# Edits to a Minibinder for an SLH Domain-Containing Protein

The target is an SLH domain-containing protein from an unclassified member of the Bacillota.

Target sequence: MSGKFPFTDVKEGRYYTEAVAWAYENGVVLGMTDTLFAPEAPVTREQLVTFLYRYAKLTGADLTAGGSLEAYPDAGRISTYAAEAFAWAVEKKLVDGMGGQLVPKATATRAQVATILLRYSEALG

Starting binder sequence: SGLPVILYFLPKATPYDPYLKEKRERDFEKELEKLLKSSHVKTEKDFEKFWENVKKLLEKYGEFDV

Folding the sequences together gives this model.
């Protein structure tokens, strides 16, 4: 069993524990703070696409960047850390907008997560 | 392709929004919740079966706006 993490709020033996350890060890997730991961918190849409971008980089997938976000009036609301990932996600058609907006700060619904992951598997899997 | 991160994200996604207006998404969410609760993913093969079931469920309902 590999994977150590500094997060005091990630309990051993939970369904998420090994996944969190793997993701931290490989630089795919960074935690909420140096010692807090918040495993029970909902994931936002920008967090999801950033995770997928980092995962794609780790697995050698096509990271063709350069998707324009100018068509989306709320692109300025994307956190700096997530901007490259969102541009990539749009370019790869993993996301294409909700009512013409990216809605980066909203929590992702399970339906949205399933849709994005299906598209990822078809485009990059 | 195994996408082992699905075990991390699906439980963290917002599982139910009581103000969700579309019946299709509410029904999908309810079925996915049942699938999540009944899954006992311990191996890569368990994950592959779980993911195939999620894909079938999404195929039944169609993709959602993202």
């Amino acid at each position: 069993m590999s994977g150590k993490f500094p997060f005091t709020d990630v309990k051993e033996g939970r369904y998420y524990t090994e996944a969190v350890a793997w993701a931290y060890e490989n630089g795919v997730v960074l935690g909420m703070t140096d010692t807090l991961f918040a495993p029970e918190a909902p994931v936002t849409r920008e967090q999801l696409v950033t995770f997928l971008y980092r995962y794609a980089k780790l697995t050698g997938a096509d990271l063709t960047a350069g998707g324009s976000l100018e068509a989306y009036p709320d692109a300025g609301r994307i956190s700096t850390y997530a901007a490259e990932a969102f541009a990539w996600a749009v370019e790869k058609k993993l996301v294409d907008g909700m009512g013409g907006q990216l809605v980066p700060k909203a929590t992702a619904t399970r339906a949205q997560v399933a849709t994005i992951l299906l598209r990822y598997s078809e485009a990059l899997g | 392709s195994g996408l082992p991160v699905i075990l991390y994200f699906l439980p963290k996604a917002t599982p139910y929004d009581p103000y969700l207006k579309e019946k299709r998404e509410r029904d999908f969410e309810k079925e996915l919740e049942k699938l999540l609760k009944s899954s006992h993913v311990k191996t890569e093969k368990d994950f592959e079966k779980f993911w195939e079931n999620v894909k079938k469920l999404l195929e039944k309902y169609g993709e959602f706006d993202v």

All structures and outcomes here are computed by a structure prediction model, not measured, and real binding may differ.

## F64Y with D65N

What happens when two neighbours in the binder's C-terminal loop change together, Phe64 to Tyr and Asp65 to Asn?

The design ranks far worse than the starting binder, which remains the running best. Before the edits, the binder's Phe64 lies against target Ala111, and its backbone hydrogen-bonds to target Thr115. Tyr64 still touches Ala111, but the backbone bond is gone. Residue 65 makes only slight contact with the target before and after. Nearby, the binder's Pro15, Glu25 and Val66 each lose a contact as well. The added hydroxyl may sit poorly where a purely nonpolar ring was, though this pair alone cannot say which edit matters.

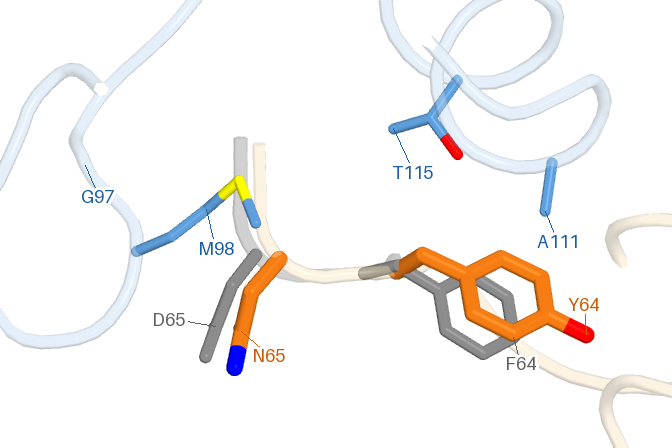
Close-up of F64Y and D65N, with the old side chains in gray, the new ones in orange and target residues Gly97, Met98, Ala111 and Thr115 in blue. Here and below, any dashes link polar atoms that lie close in one sampled model; the text goes by what most predictions agree on, which may be fewer bonds.

## F9Y with E29M

Can Phe9 on helix 1 become Tyr while Glu29 on helix 2 becomes Met?

Predicted affinity falls by a large margin, and neither edit is kept. In the running best, the binder's Phe9 nestles among target Val43, Leu48 and Phe51, a thoroughly nonpolar group, while Glu29 only brushes target Arg110. With both edits in place, the model finds no placement it trusts, so there are no new contacts to compare. A hydroxyl brought into that nonpolar group could be part of the problem, as could the loss of an acidic side chain near Arg110. The two effects are not separated here.

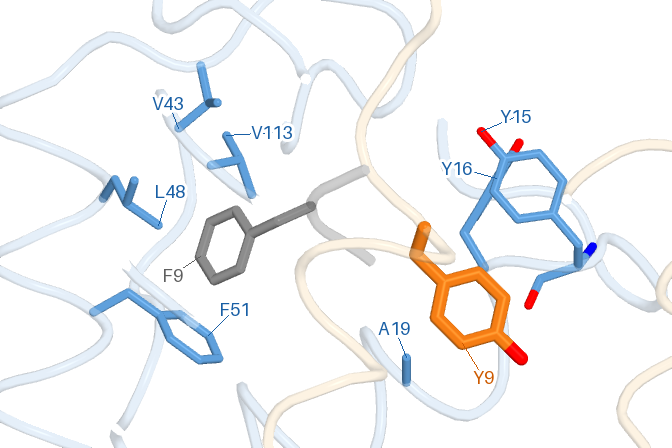
Close-up of F9Y, the variant laid onto the earlier design's pose, with target residues Tyr15, Tyr16, Ala19, Val43, Leu48, Phe51 and Val113.

## W51Y

What does helix 3 gain or lose when Trp51 is exchanged for Tyr, a smaller aromatic residue with a hydroxyl?

This design ranks worse than the running best, so Trp51 stays. The binder's Trp51 covers target Leu117 and Leu118. Tyr51 gives up both of those contacts and hydrogen-bonds to target Ser121 instead. Elsewhere, the binder's Pro11 gains a backbone hydrogen bond to target Arg110, while Pro15 loses its contact with that same arginine. A likely reading is that one new polar bond does not repay the lost nonpolar contact with two leucines.

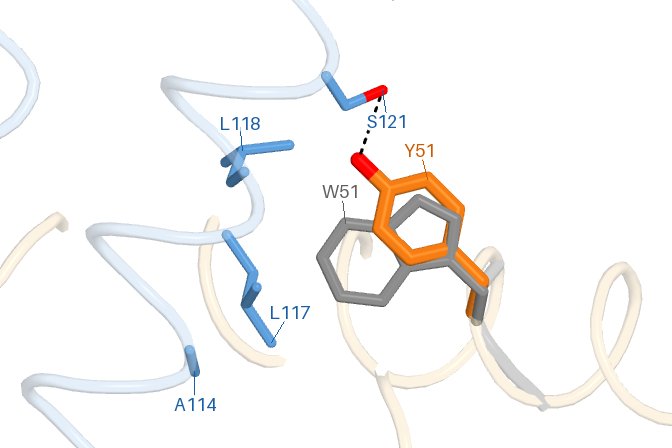
Close-up of W51Y, with target residues Ala114, Leu117, Leu118 and Ser121.

## D65N

If Asp65 in the C-terminal loop becomes Asn on its own, does removing its negative charge matter?

Predicted affinity is about the same, and the running best is unchanged. Asp65 has only light contact with target Gly97, Met98 and Gln112, and Asn65 has equally light contact with the last two. The binder's Pro15 also loses its contact with target Arg110, at no visible cost. A side chain that touches so little probably has little influence. This also bears on the earlier pair: since D65N alone is nearly neutral, the large loss seen there most likely comes from F64Y.

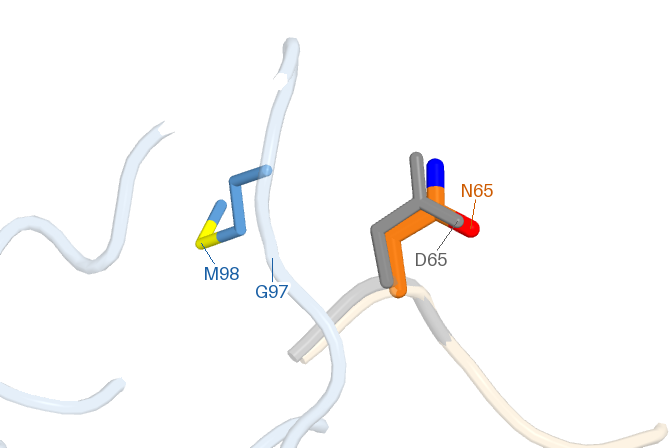
Close-up of D65N, with target residues Gly97 and Met98.

## E63L

What if Glu63, in the same loop, is replaced by Leu, similar in size but nonpolar and uncharged?

Predicted affinity drops sharply, and Glu63 is retained. In the running best, the binder's Glu63 rests on target Thr115 and Leu118 and forms a salt bridge with target Arg119, despite sitting near the like-charged Glu122 of the target. Once Leu is in place, the model no longer gives a pose it can stand behind. Leu cannot pair with the positive charge of Arg119, which plausibly accounts for at least part of the loss.

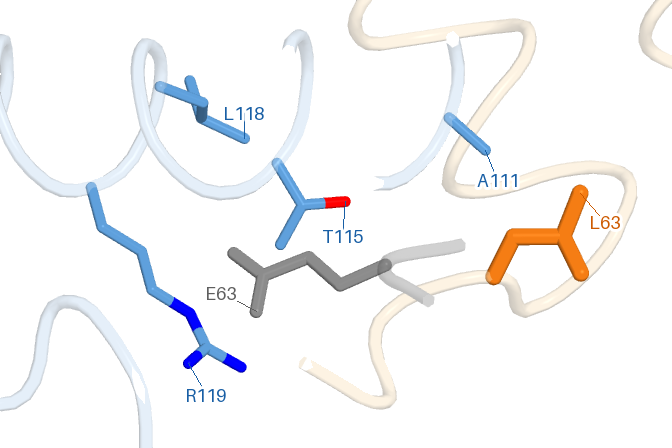
Close-up of E63L, with target residues Ala111, Thr115, Leu118 and Arg119.

## P11A with W51Y

How does W51Y fare when it is joined by P11A, a change from Pro to Ala on helix 1?

The pair ranks better than the running best, and both edits are carried forward. The binder's Pro11 had been lying against target Tyr15; Ala11 instead makes a backbone hydrogen bond to target Arg110. Tyr51 keeps a contact with target Leu118, which it lacked when tried alone, and still hydrogen-bonds to target Ser121.

The whole pose shifts too. The binder's Leu3 reaches Ser121, and its Phe9 moves away from target Val43 and Leu48 towards Tyr16 and Ala19. Ala suits a helix better than Pro does, which may help the binder settle into this new position. W51Y alone ranked worse, so the gain depends on P11A being present, but P11A has not been tried by itself.

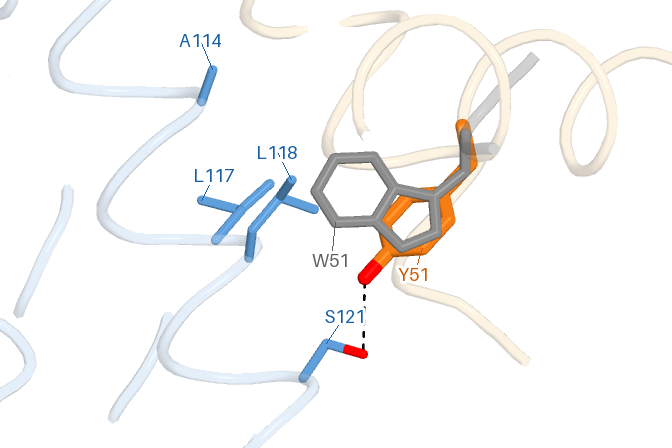
Close-up of W51Y, with target residues Ala114, Leu117, Leu118 and Ser121.

## E29R

With P11A and W51Y now in the running best, what follows from reversing the charge of residue 29 on helix 2, from Glu to Arg?

The design ranks far worse, and Glu29 stays. In the shifted pose, the binder's Glu29 has a larger role than it did at the start: its side chain hydrogen-bonds to the backbone of target Arg110 and Ala111 and also lies along Arg110. With Arg29, the predicted pose is too uncertain to read. Placing a positive charge beside the target's own arginine would be expected to cause repulsion, a simple explanation for the drop.

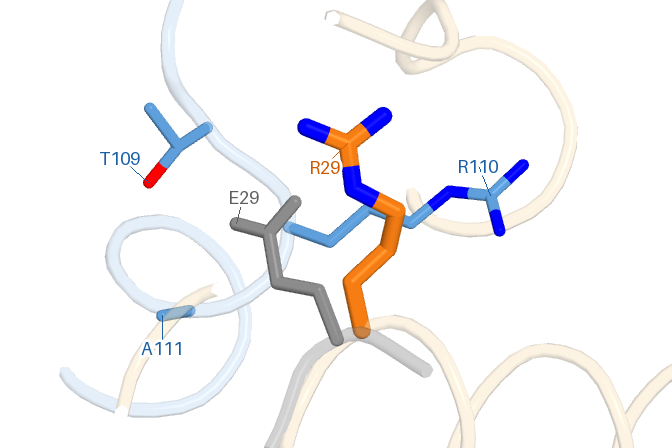
Close-up of E29R, with target residues Thr109, Arg110 and Ala111.

## A11E with E33S

Can an acidic side chain be added at position 11 on helix 1 while the one at position 33 on helix 2 is cut back to Ser?

Predicted affinity decreases, and neither edit is kept. Glu11 preserves the backbone hydrogen bond to target Arg110 and adds a salt bridge to it. Meanwhile Ser33 has only a hydrogen bond where the binder's Glu33 had a salt bridge with the same arginine. In effect, one charge pair replaces another, so little net gain would be expected. Other contacts slip away: Leu3 with target Ser121, the Thr14 backbone bond to Arg110, and Tyr51 with target Leu118. The share of the loss due to each edit is unknown.

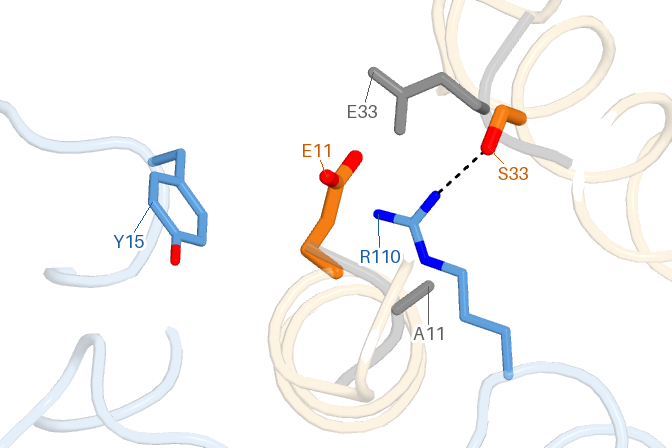
Close-up of A11E and E33S, with target residues Tyr15 and Arg110.

## L32E with V66T

What becomes of the interface if two nonpolar residues turn polar, Leu32 on helix 2 to Glu and Val66 at the C-terminal end to Thr?

This design ranks far worse, even though it gains polar contacts. Glu32 still lies against target Arg110 and now forms a salt bridge with it. Thr66 keeps its backbone bond to target Arg45, adds hydrogen bonds to target Asp96 and Arg119, and loses its contact with target Gln112. At the other side of the interface, the binder's Gly2, Leu3 and Phe9 each lose a contact. The new bonds evidently do not make up for the change, perhaps because both residues had offered nonpolar surface. The edits are not separated, and the running best stands.

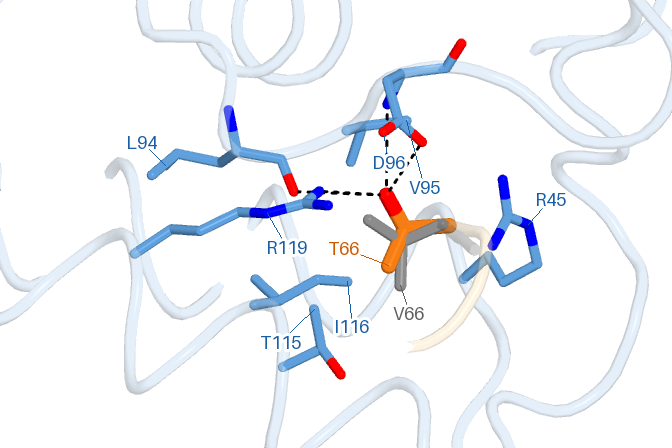
Close-up of V66T, with target residues Arg45, Leu94, Val95, Asp96, Thr115, Ile116 and Arg119.

## F9E

What happens when Phe9 on helix 1, a large nonpolar ring, gives way to the charged side chain of Glu?

Predicted affinity rises, and F9E joins P11A and W51Y in the running best. On paper this looks like a sacrifice: the binder's Phe9 touches target Tyr16, Ala19, Val20 and Phe37, whereas Glu9 hardly meets Pro39. Its neighbours, however, come closer. The binder's Ala13 reaches Pro39, and Glu44 and Phe47 on helix 3 both reach target Tyr15, while Lys12 lets go of that tyrosine. The shorter, nonaromatic side chain may allow this rearrangement, so the benefit seems to lie around position 9 more than in Glu9's own contacts.

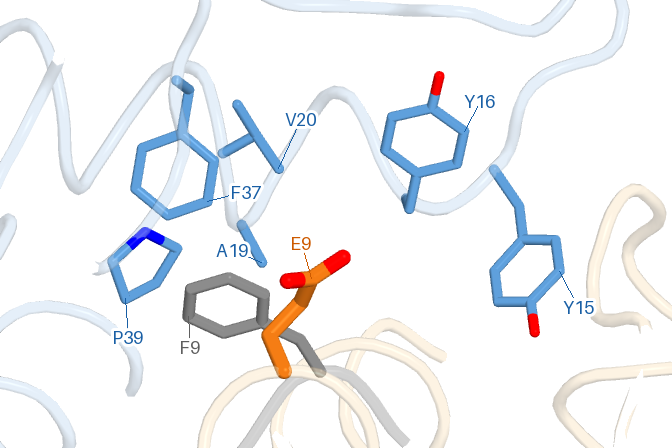
Close-up of F9E, with target residues Tyr15, Tyr16, Ala19, Val20, Phe37 and Pro39.

## V5F with L10I

Would reshaping two nonpolar positions on helix 1 help, with Val5 enlarged to Phe and Leu10 changed to its isomer Ile?

The design ranks worse, so Val5 and Leu10 remain. The binder's Val5 sits against target Tyr15 and Tyr16; Phe5 keeps Tyr16 but trades Tyr15 for Phe37. Leu10 touches target Val43 and Val113, and Ile10 holds only the second. Everything stays nonpolar, so fit is a more likely issue than polarity: the bulkier ring and the differently branched side chain may each match their surroundings less well. The two edits are not told apart.

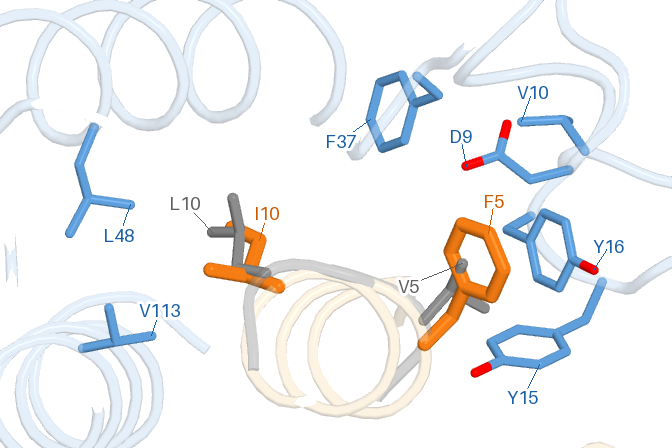
Close-up of L10I and V5F, with target residues Asp9, Val10, Tyr15, Tyr16, Phe37, Leu48 and Val113.

## F64N

Phe64 returns to question, this time alone: what does a small polar Asn do in its place?

Predicted affinity falls steeply, and Phe64 stays. As with Tyr, the new residue still touches target Ala111 but loses the backbone hydrogen bond to Thr115. The binder's Glu25 drops its contacts with target Thr109 and Ala111, and Phe28 drops Ala114. There are gains too, including a salt bridge from Glu29 to target Arg110, but they do not rescue the design. Asn lacks the large nonpolar ring of Phe, and that ring may be what holds this loop in place.

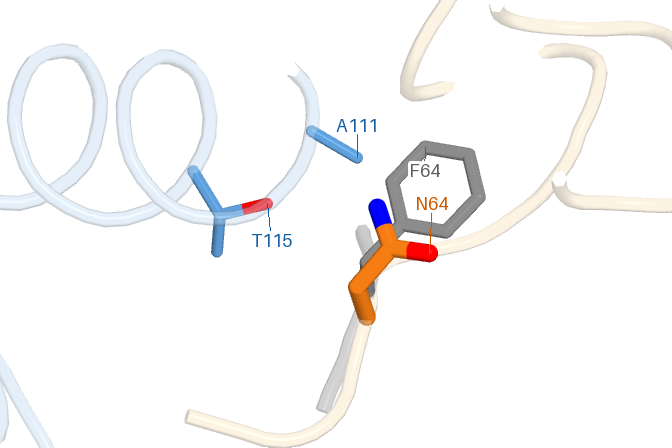
Close-up of F64N, with target residues Ala111 and Thr115.

## L3F

Is there room near the start of helix 1 for Leu3 to become the larger, aromatic Phe?

The design ranks far worse, and Leu3 is kept. Judged by its own contacts, the edit looks harmless: Phe3 still meets target Tyr55, Tyr120 and Ser121, and adds Leu117. The losses lie elsewhere, where the binder's Leu10, Ala13 and Glu44 part from target Val43, Pro39 and Tyr15. The added bulk may nudge the helix out of register with those partners, but the contacts do not fully explain so large a fall.

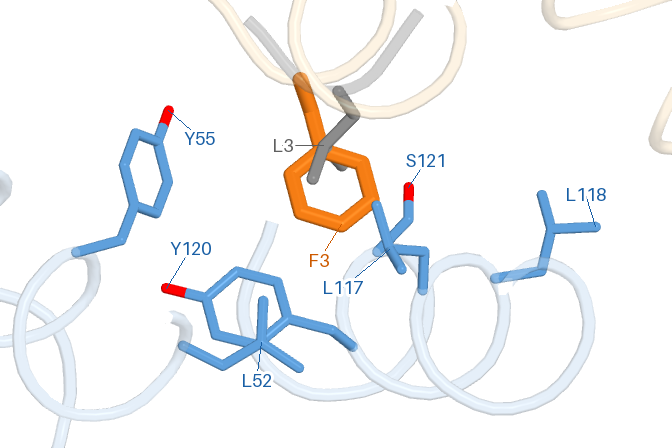
Close-up of L3F, with target residues Leu52, Tyr55, Leu117, Leu118, Tyr120 and Ser121.

## E33R with F64L

What if Glu33 on helix 2 takes the opposite charge as Arg, while Phe64 becomes Leu, which is nonpolar but has no ring?

Predicted affinity decreases greatly, and both edits are dropped. The binder's Glu33 had a salt bridge with target Arg110; Arg33 puts a like charge near it instead. Leu64 touches target Ala111 yet again loses the backbone bond to Thr115. Glu29 now forms a salt bridge with Arg110, but gives up its side-chain hydrogen bond to that residue's backbone. Repulsion between the two arginines probably contributes, though the share due to F64L cannot be isolated.

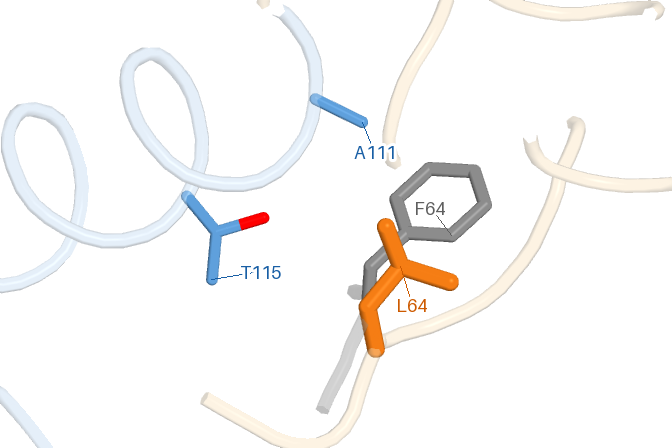
Close-up of F64L, with target residues Ala111 and Thr115.

## L3F with E63P

How does L3F behave when Glu63 in the C-terminal loop also changes, to Pro?

The pair ranks worse than the running best, though the drop is smaller than for L3F alone. Phe3 contacts the same target residues as before, plus Leu52. Pro63 has no lasting contact with the target, so the salt bridge to Arg119 disappears, and the neighbouring Phe64 loses its backbone bond to Thr115. Losing a charge pair fits the decline. Why the pair fares less badly than the single edit is not clear from the contacts. Neither edit is kept.

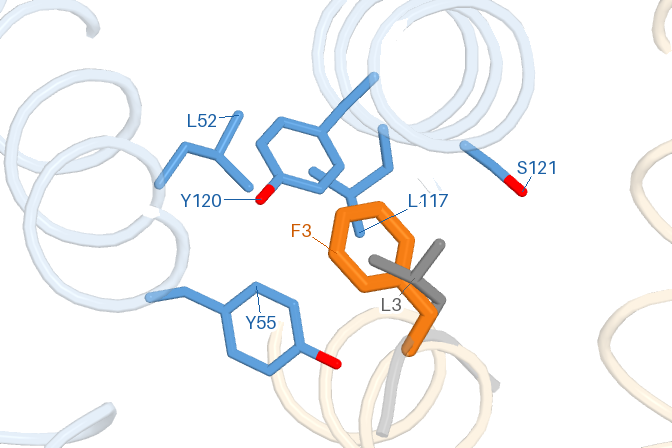
Close-up of L3F, with target residues Leu52, Tyr55, Leu117, Tyr120 and Ser121.

## I6V with E29R

Does a slight trim on helix 1, Ile6 to Val, change the picture for E29R?

The design ranks far worse, and the running best holds. The binder's Ile6 touches target Phe51, Tyr55 and Leu117, while Glu29 hydrogen-bonds through its side chain to the backbone of Arg110 and Ala111. With both edits, the model again fails to commit to a pose. E29R had the same result by itself in the earlier running best, so a positive charge next to Arg110 is the likelier cause. The effect of I6V remains unknown.

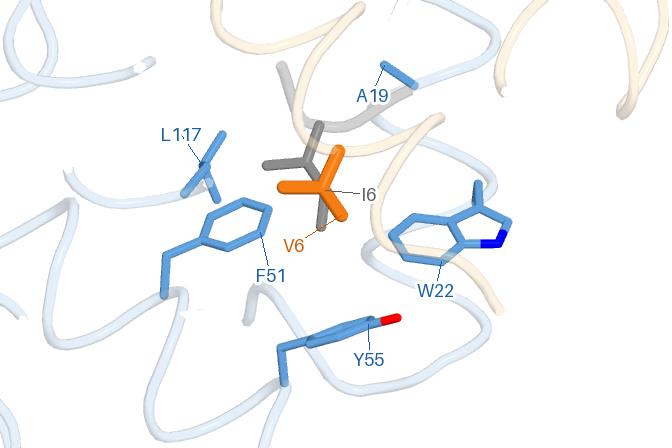
Close-up of I6V, with target residues Ala19, Trp22, Phe51, Tyr55 and Leu117.

## K55V with F64Q

What do we see when Lys55 on helix 3 is shortened to Val and Phe64 is replaced by the polar Gln?

Predicted affinity falls far below that of the running best, which keeps both original residues. Lys55 lies along target Leu118, and Val55 scarcely reaches it. Gln64 follows the pattern of the other replacements: contact with Ala111 survives, but the backbone bond to Thr115 does not. Glu25 also loses its contacts with target Thr109 and Ala111. Gln has no ring to offer, a plausible source of the loss, but K55V may add to it.

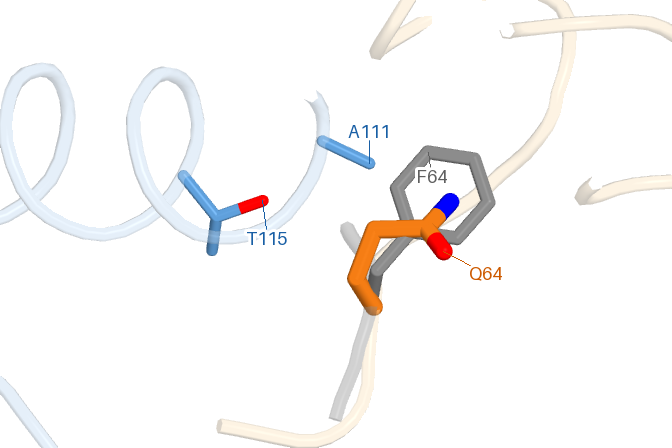
Close-up of F64Q, with target residues Ala111 and Thr115.

## L3M with F47I

Can two nonpolar residues be swapped for others, Leu3 on helix 1 for Met and Phe47 on helix 3 for Ile?

Predicted affinity barely changes, and the running best is kept. Met3 holds on to target Tyr55 and Tyr120, gains Leu117 and loses Ser121. Ile47 keeps Tyr15 but loses Tyr16. Both positions stay nonpolar, which may be why the pair is tolerated, although a small gain at one could also be hiding a small loss at the other.

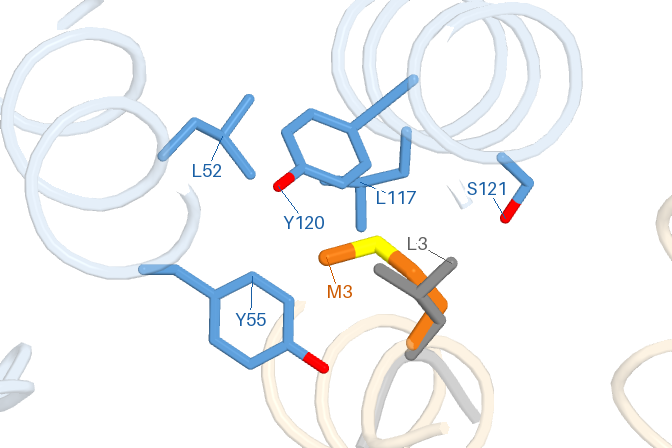
Close-up of L3M, with target residues Leu52, Tyr55, Leu117, Tyr120 and Ser121.

## The best design

The overall best is the binder carrying P11A, W51Y and F9E. It ranks far better than the starting binder, and its predicted interface is confident.

Best binder sequence: SGLPVILYELAKATPYDPYLKEKRERDFEKELEKLLKSSHVKTEKDFEKFYENVKKLLEKYGEFDV

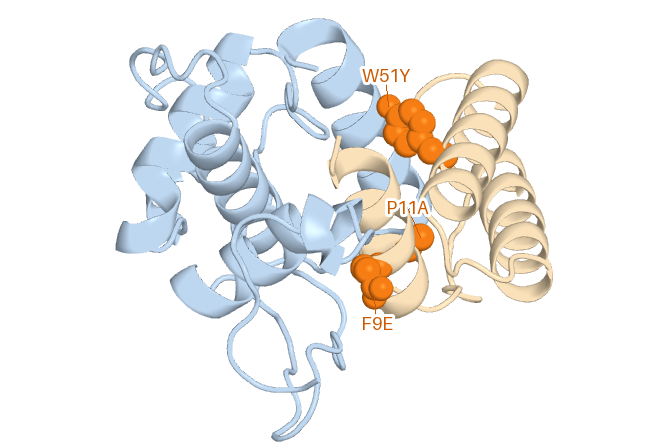
The whole final complex, with the target in pale blue, the binder in pale orange and the side chains that differ from the start as orange spheres.

## What this target wants from a binder

The predictions favor a Phe at position 64 most consistently. Tyr, Asn, Leu and Gln all rank far worse there, and all lose the backbone bond to target Thr115. Only Asn was tried alone in that position, but the shared pattern suggests that neither polarity nor nonpolar bulk without a ring is enough.

Around target Arg110, they favor acidic side chains. Glu29 should not become Arg, and Glu33 looks worth keeping, though its edits always came with others. More acid is not automatically better: Glu at 11 or 32 gained a salt bridge in designs that still ranked worse. Glu63, facing target Arg119, also appears to need its charge, since Leu there was very costly.

On helix 1, positions 3, 5, 6 and 10 supply nonpolar contact. Leu3 does not welcome Phe, while Met seems acceptable alongside F47I. Position 9 is different: Glu improves on Phe in the shifted pose. Tyr51 is favored together with Ala11, but not with Pro11. Asp65 matters little.

The main things to avoid are a positive charge facing Arg110, the loss of the ring at 64, and the assumption that more contacts mean a better design. L3F added a contact and fell far; F9E gave up several and rose.